# Designing a minibinder against a pre-peptidase C-terminal domain

The binder covers a face of the target made of strands and their neighbouring loops, where tyrosines and a methionine lie among charged side chains, serines and threonines. The target is a pre-peptidase C-terminal domain-containing protein from Streptomycetaceae, and the binder is a helical miniprotein of 94 residues. All structures and binding effects here are model predictions, so experiments might show something different.

Target sequence: MSNGTPDANLYSGAPVTDCGGGGGGTGTGSSRTETEPNDSTGTANDITGLSYPATVTGSMKSGSDRDYYRLSLTSGQTATVTCTIPAAYDADLYFMNAGGSTLTRSVNNGKGAGESLSWTATSSGTYYADLEAYSGSGSATYSCGITKS

Starting binder: QSYSERLNKMMLDIIKNAKSEEEAIKMLEEKKKEADYLLYLIKLEGEYAIDDFFHMFNDRSYSFLKKNGNDPEIAKKIEIAREFLSELRKKYDR

A model of the two together, with the target as the first chain:
């Protein structure tokens, strides 16, 4: 049985009924819907506690929107992040170390172009995945699948 | 000071000091050659250096906005500065 059983509370686009909330909350289960603000490493949505493979969903609501997600890796572990991007916008995907420096990116051209990256951690600790609007925006939902291997 | 620090300071000073959106645009245009040169120098520092510059700008501008009660006038000036930088970026990166 999944924790935080979905129900009609999602009708208005509000967060799910379980304990998701604010940039500091940790989701449960294998999925999380973004909670804004999440435009920096300091406000990242925490996905460390999800079951992996995990899914995050959100939208690029403005051309300046940035959606940061915080996760942990152990040394030698590989994270793979694969996002489906709706036709309304072109989004770029970044993977970052704890200090916010880019380790790798996926910046395929074109609205609706999917993004995918992998990183093998050389040290145990905090990492970030960041999806950013490059052009366009809208309420259409992106979805990113994340695996740890 | 790193080139990323210099360009960030230049942008944040304009956001802080401009009295209107129109004045912010004017001040950015006055600094265009210097900003462009700094962005070129940042590009030379590494493959992700411009990406990291923009992430630094976002972090710092959001911190400033939050400290000022999410003032919509400040938010608009930040957007104007980001668009200015994004246009300059096109000749060195994506």
């Amino acid at each position: 049985m999944s924790n935080g059983t979905p129900d009609a509370n999602l009708y208005s686009g509000a967060p799910v009924t379980d304990c998701g909330g604010g940039g500091g909350g940790t989701g449960t289960g294998s999925s999380r819907t973004e909670t804004e603000p999440n435009d920096s490493t300091g406000t990242a949505n925490d996905i460390t506690g999800l079951s992996y493979p995990a899914t995050v969903t959100g939208s690029m609501k403005s051309g300046s929107d940035r959606d940061y997600y915080r996760l942990s890796l152990t040394s030698g572990q590989t994270a793979t992040v694969t996002c489906t991007i709706p036709a309304a916008y072109d989004a770029d995907l970044y993977f970052m170390n704890a200090g916010g420096s880019t380790l790798t990116r996926s910046v395929n051209n074109g609205k609706g172009a999917g993004e995918s990256l992998s990183w093998t951690a050389t040290s145990s600790g905090t990492y970030y995945a960041d999806l950013e609007a490059y052009s366009g925006s809208g309420s259409a939902t992106y979805s990113c699948g994340i695996t740890k291997s | 000071q790193s080139y990323s620090e210099r360009l960030n300071k230049m942008m944040l000073d304009i956001i802080k000091n401009a009295k209107s959106e129109e004045e912010a645009i004017k001040m950015l245009e006055e600094k265009k050659k210097e900003a462009d040169y700094l962005l070129y120098l940042i590009k030379l520092e590494g493959e992700y250096a411009i990406d990291d510059f923009f992430h630094m700008f976002n972090d710092r501008s959001y911190s400033f906005l939050k400290k000022n009660g999410n003032d919509p006038e400040i938010a608009k000036k930040i957007e104007i500065a980001r668009e200015f930088l994004s246009e300059l970026r096109k000749k060195y990166d994506r």

Each mutant is made from, and compared with, the best design so far, called the reference. Substitutions always refer to the binder.

## Y48Q

The binder's loop residue Tyr48 rests against target Thr102, Thr104 and Arg105. What happens when it becomes glutamine?

Result: Predicted binding is far weaker, and the binder can no longer be placed with confidence. The broad aromatic ring probably supplies packing that a flexible amide cannot.

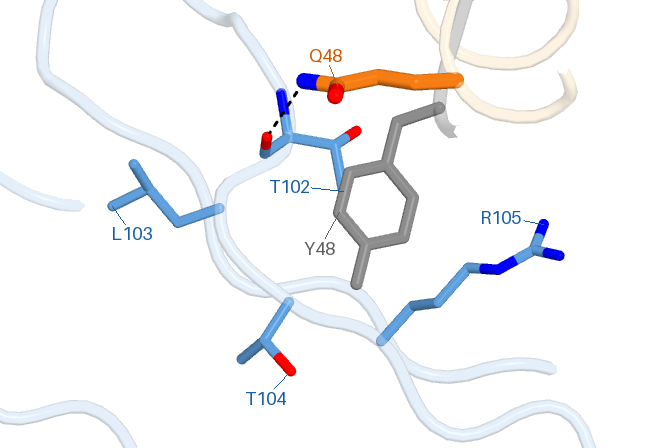
Y48Q beside target Thr102, Leu103, Thr104 and Arg105, with the old side chain gray, the new one orange and target residues blue. These views use one predicted model apiece and draw its polar contacts as dashes; only those that persist from model to model count as bonds in the text.

## L44K

Leu44, in binder helix 2, has no stable contact with the target. How does lysine fare there?

Result: The mutant ranks higher and becomes the reference. Lys44 also stays off the target, so the effect is presumably indirect. Binder His55 gains a hydrogen bond to target Thr102 and binder Asn58 one to target Tyr68, while some packing is lost.

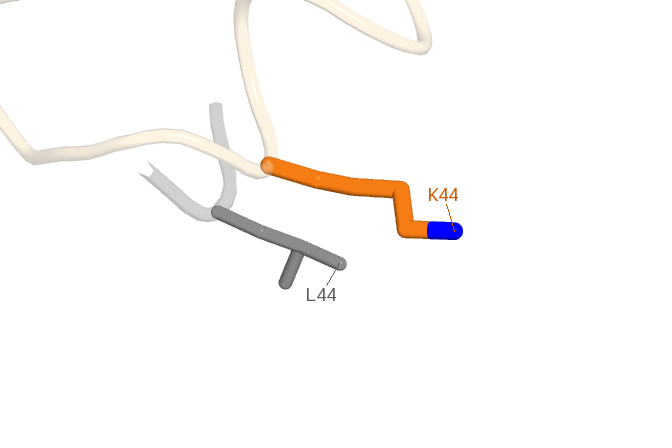
L44K, with no target residue close enough to draw.

## E83D

Glu83, in binder helix 4, only grazes target Ser64. Does shortening it to aspartate matter?

Result: The substitution is predicted to be deleterious. Asp83 brushes target Gly63 and Ser64, and binder helix 3 loses packing on the target's Ser40–Gly42 loop. Local contacts explain little, though aspartate's lower helix propensity may contribute.

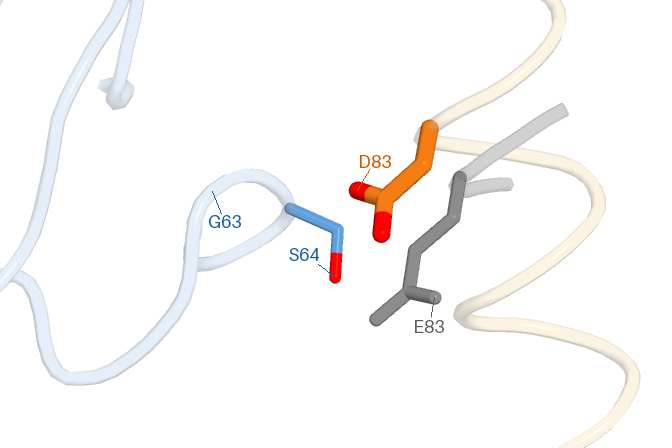
E83D near target Gly63 and Ser64.

## D59V

Asp59, in binder helix 3, packs against target Thr41 and hydrogen-bonds to its side chain and backbone. What does valine do in its place?

Result: Predicted binding is weaker. Val59 makes only glancing contact with target Ser40, and its neighbours lose contacts too. A hydrocarbon side chain cannot accept hydrogen bonds, which likely loosens the hold on this polar loop.

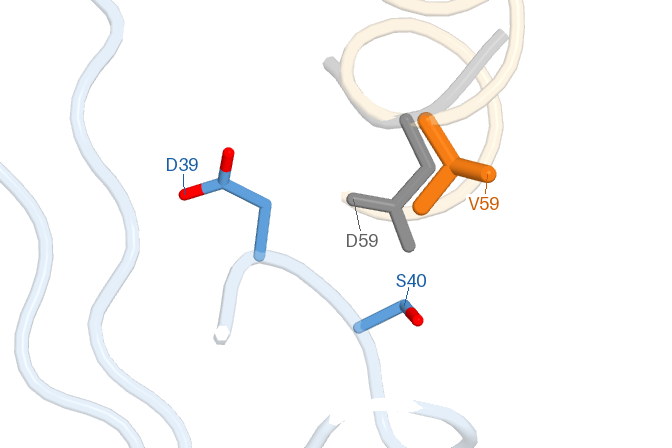
D59V near target Asp39 and Ser40, with the old binder laid onto the new pose.

## R94Q

The binder's last residue, Arg94, forms salt bridges with target Asp90 and Asp92, hydrogen-bonds to Asn109 and packs against Val107 and Tyr134. What if it is glutamine?

Result: This mutant is expected to be a weaker binder. Gln94 retains only a light touch on target Val107. Arginine's reach and positive charge both appear to suit this acidic patch.

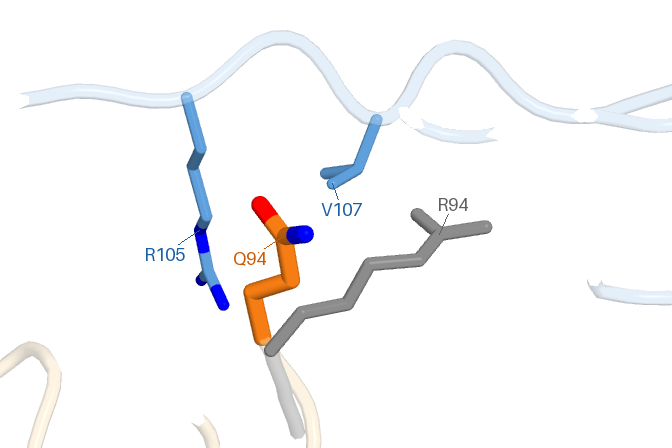
R94Q near target Arg105 and Val107, with the old binder laid onto the new pose.

## D59L

Binder Asp59, hydrogen-bonded to target Thr41, now becomes leucine. How does this larger side chain do?

Result: It ranks far lower, with no reliable binding position. Valine and leucine differ in shape but both lack polar groups, which points to the lost hydrogen bonds as a shared cause.

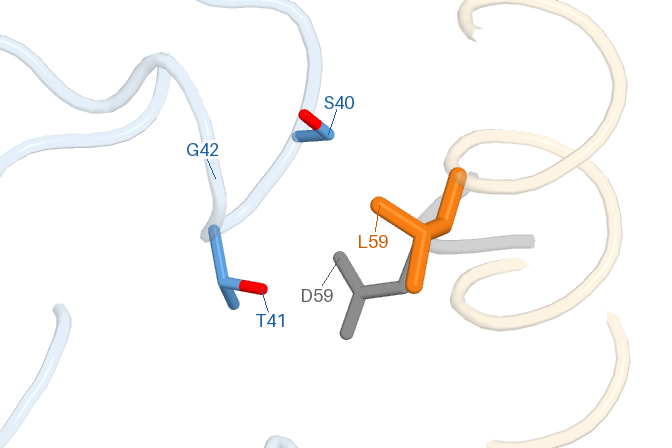
D59L beside target Ser40, Thr41 and Gly42.

## A24L

Ala24, in binder helix 2, lies off the interface. What is the effect of leucine?

Result: Predicted binding is stronger, and A24L joins L44K in the reference. Leu24 does not engage the target either. It might improve the binder's own packing, but the interface contacts do not explain the gain.

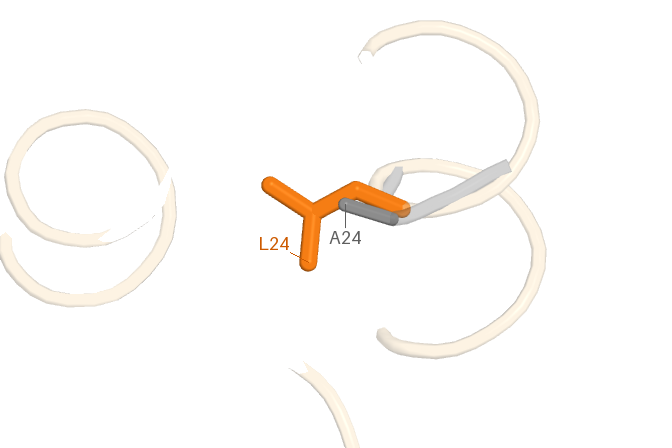
A24L, with the old binder laid onto the new pose and no target residue within drawing range.

## K90I

Lys90, in binder helix 4, lies against target Tyr134 and hydrogen-bonds to its backbone. What follows from changing it to isoleucine?

Result: The change is predicted to be strongly deleterious. Ile90 has no lasting target contact, and binder Asp59 and Tyr62 lose packing on the target's Ser40–Gly42 loop. Isoleucine is probably too short to reach the tyrosine, and it has no amino group to donate a hydrogen bond.

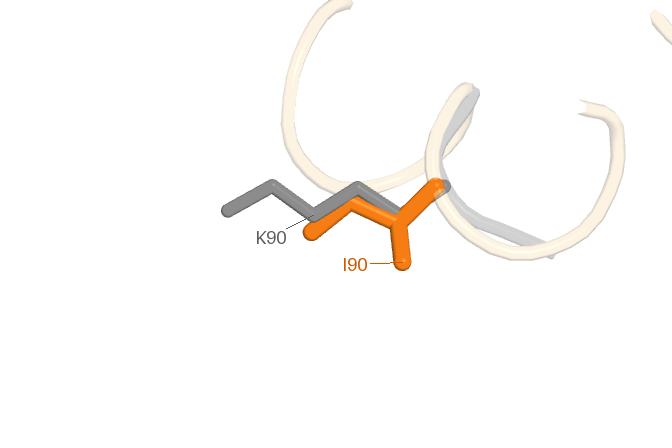
K90I, with the old binder laid onto the new pose and no target residue near enough to show.

## L38F/D93S

In the reference, neither Leu38 in binder helix 2 nor Asp93 near the binder's end touches the target consistently. What do phenylalanine and serine bring?

Result: Together they are predicted to be beneficial, and both are carried forward. Neither new residue holds a target contact, but binder Arg89 leaves the like-charged target Arg105 and forms a salt bridge with target Glu132. That may explain the gain, though neither substitution can be credited alone.

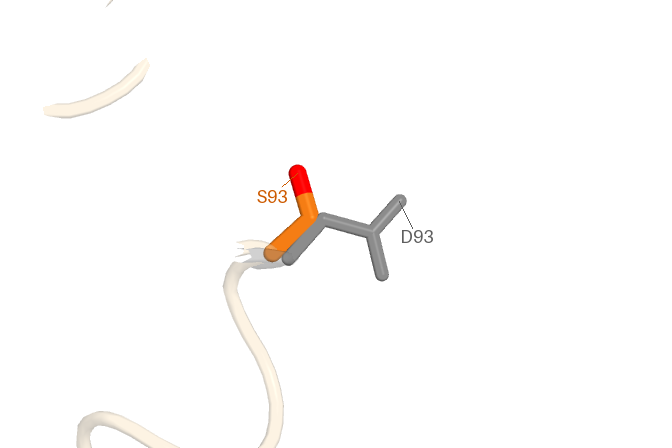
D93S, with no target residue close enough to draw.

## E47D/D51N

Binder Glu47, in a loop, skims target Arg105. Binder Asp51, in helix 3, forms a salt bridge with that arginine and hydrogen-bonds to target Tyr94. How do aspartate at 47 and asparagine at 51 compare?

Result: The pair ranks far lower. Asp47 makes a backbone hydrogen bond with target Arg105, while Asn51 hydrogen-bonds to target Arg66 and Thr102 instead of Tyr94. The salt bridge is gone, and binder His55 and Asn58 lose hydrogen bonds. Losing the charge at 51 is a plausible cause, but it is not tested separately.

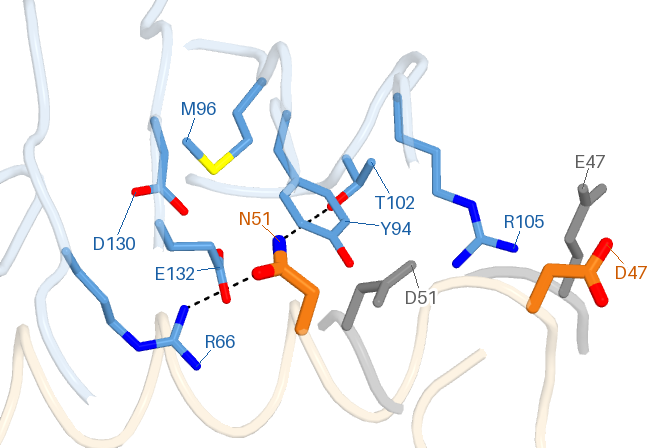
E47D/D51N with target Arg66, Tyr94, Met96, Thr102, Arg105, Asp130 and Glu132.

## D52G/E79K

Asp52, in binder helix 3, hydrogen-bonds to the side chain and backbone of target Thr102. Glu79, in binder helix 4, hydrogen-bonds to target Ser64 and sits near the like-charged Asp39. What happens with glycine at 52 and lysine at 79?

Result: Predicted binding is much weaker. Gly52 loses hold of the target, Lys79 hardly meets Ser64, and binder Asp51 loses its hydrogen bond to target Tyr94. Glycine may also destabilize the helix. Any relief of repulsion at 79 seems outweighed, although the individual effects are unknown.

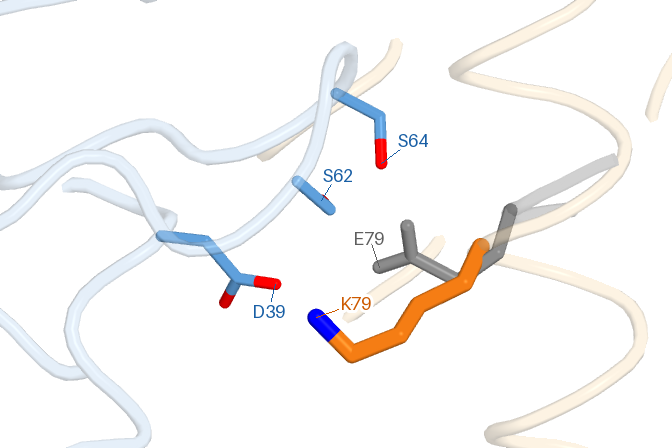
E79K near target Asp39, Ser62 and Ser64.

## D51S/R94Y

Binder Asp51 pairs with target Arg105, and binder Arg94 with target Asp90 and Asp92. How do serine at 51 and tyrosine at 94 perform?

Result: The mutant is expected to be a far weaker binder. Its pose shifts, and both new side chains make only marginal contact. Removing the salt bridges at both positions probably costs the binder its alignment, though the shares cannot be separated.

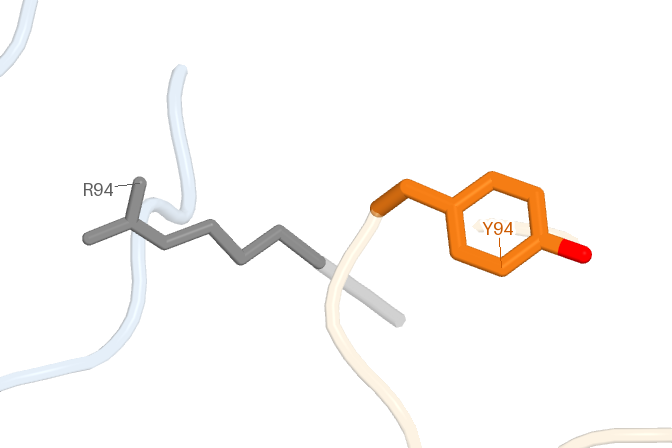
R94Y, with the old binder laid onto the new pose and no target residue close enough to draw.

## E83Q

Binder Glu83 now rests on target Ser64. What does glutamine, of similar length but uncharged, do here?

Result: The substitution is predicted to be neutral, and the reference stays. Gln83 touches target Ser64 lightly. Taken with E83D, this suggests that length or helix preference matters more here than charge.

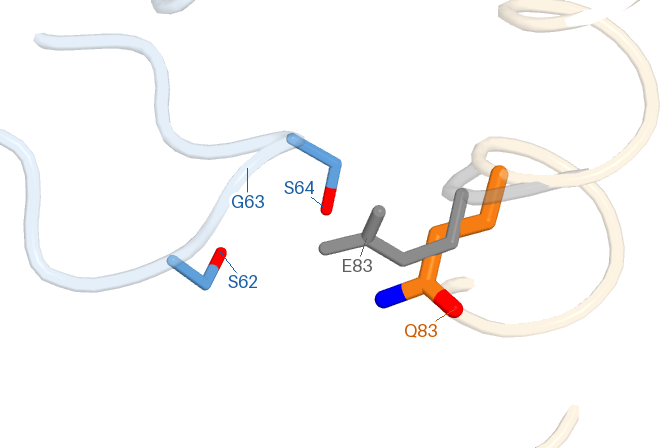
E83Q beside target Ser62, Gly63 and Ser64.

## Y48V/H55N

Binder Tyr48 packs against target Thr102 and Arg105. His55, in binder helix 3, lies on target Tyr94 and Met96 and hydrogen-bonds to Thr102 and Glu132. What if they become valine and asparagine?

Result: This combination ranks far lower and yields no dependable pose. Both rings are removed, so lost packing is a likely reason, but either substitution could be responsible.

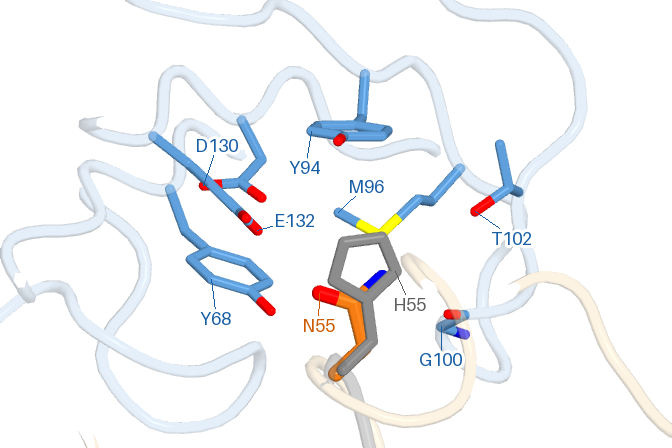
H55N, with the mutant laid onto the earlier pose, among target Tyr68, Tyr94, Met96, Gly100, Thr102, Asp130 and Glu132.

## N17E/N58D

Asn17, in binder helix 1, is off the interface, while Asn58, in helix 3, hydrogen-bonds to target Arg66 and Tyr68. What comes of making them glutamate and aspartate?

Result: Predicted binding is stronger, and both enter the reference. Asp58 keeps the hydrogen bond to target Tyr68, packs against Ser40 and forms a salt bridge with Arg66, despite the nearby negative charge of Glu132. That bridge is a plausible explanation, but Glu17, which has no steady target contact, could contribute indirectly.

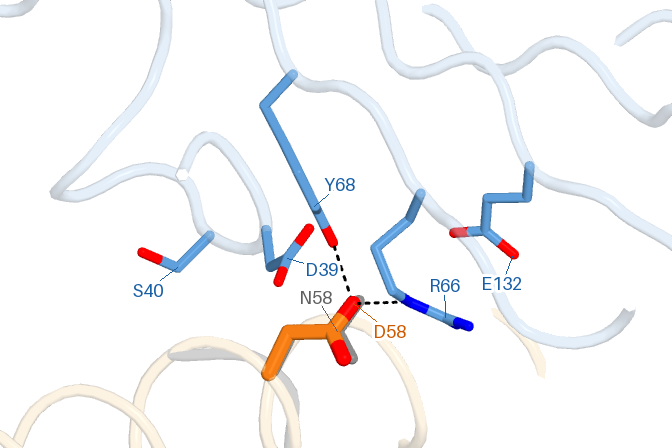
N58D near target Asp39, Ser40, Arg66, Tyr68 and Glu132, with the old binder laid onto the new pose.

## H55N

Binder His55 now hydrogen-bonds to target Thr102, Asp130 and Glu132 while lying on Tyr94 and Met96. How does asparagine fare on its own?

Result: H55N alone is predicted to be highly deleterious, leaving the binder's placement uncertain. The smaller amide probably cannot match the imidazole ring's combination of packing and hydrogen bonding. This could also account for the Y48V/H55N outcome.

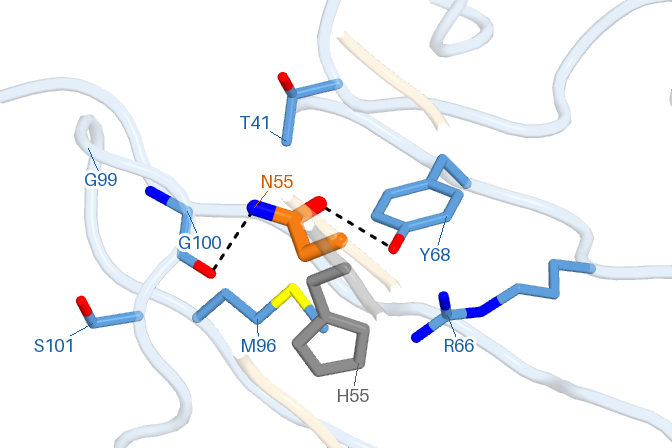
H55N with target Thr41, Arg66, Tyr68, Met96, Gly99, Gly100 and Ser101.

## Y62R/R82K

Tyr62, in binder helix 3, covers target Ser40, Gly42 and Thr43. Arg82, in binder helix 4, packs against target Ser64 and the like-charged Arg66. What do arginine at 62 and lysine at 82 change?

Result: The mutant ranks much lower, and no trustworthy pose emerges. Position 62 trades a flat ring for another positive charge near target Arg66, which may be unfavorable, but R82K could also play a part.

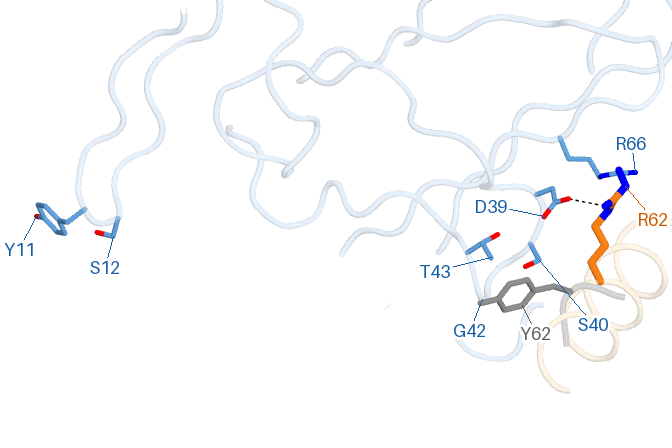
Y62R with target Tyr11, Ser12, Asp39, Ser40, Gly42, Thr43 and Arg66.

## The final design

The best design carries N17E/A24L/L38F/L44K/N58D/D93S. It ranks far higher than the start, and its interface is predicted with confidence. Among the new residues, only Asp58 contacts the target steadily.

Final binder: QSYSERLNKMMLDIIKEAKSEEELIKMLEEKKKEADYFLYLIKKEGEYAIDDFFHMFDDRSYSFLKKNGNDPEIAKKIEIAREFLSELRKKYSR

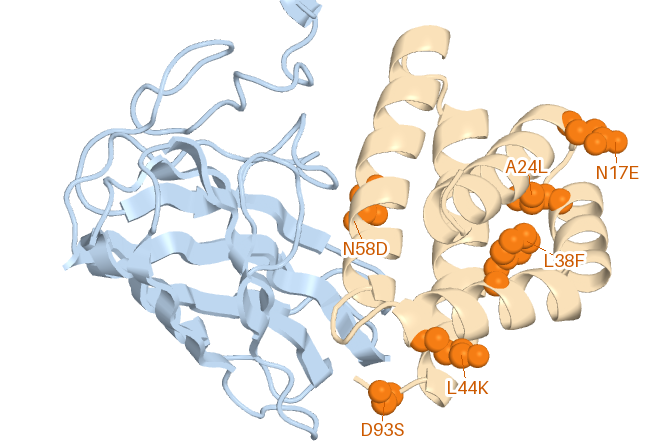
The final complex, with the target pale blue, the binder pale orange and side chains that differ from the start as orange spheres.

## What does this target want from a binder?

The predictions favor rings over the target's strands: binder Tyr48 against target Thr102, Thr104 and Arg105, and binder His55 on target Tyr94 and Met96. They also favor binder Asp59 hydrogen-bonding to target Thr41, binder Lys90 reaching target Tyr134, and binder Arg94 paired with target Asp90 and Asp92. Single substitutions support each of these.

With less certainty, since they change only in pairs, the predictions favor binder aspartates at 51, 52 and 58, facing target Arg105, Thr102 and Arg66 respectively, and binder Tyr62 over the target's Ser40–Thr43 loop. Binder position 83 accepts glutamate or glutamine.

They disfavor hydrophobic replacements at binder positions 59 and 90, amides in place of the rings at 48 and 55, aspartate at 83, and loss of the charges that form salt bridges. With those contacts preserved, positions off the interface offer room for further predicted gains.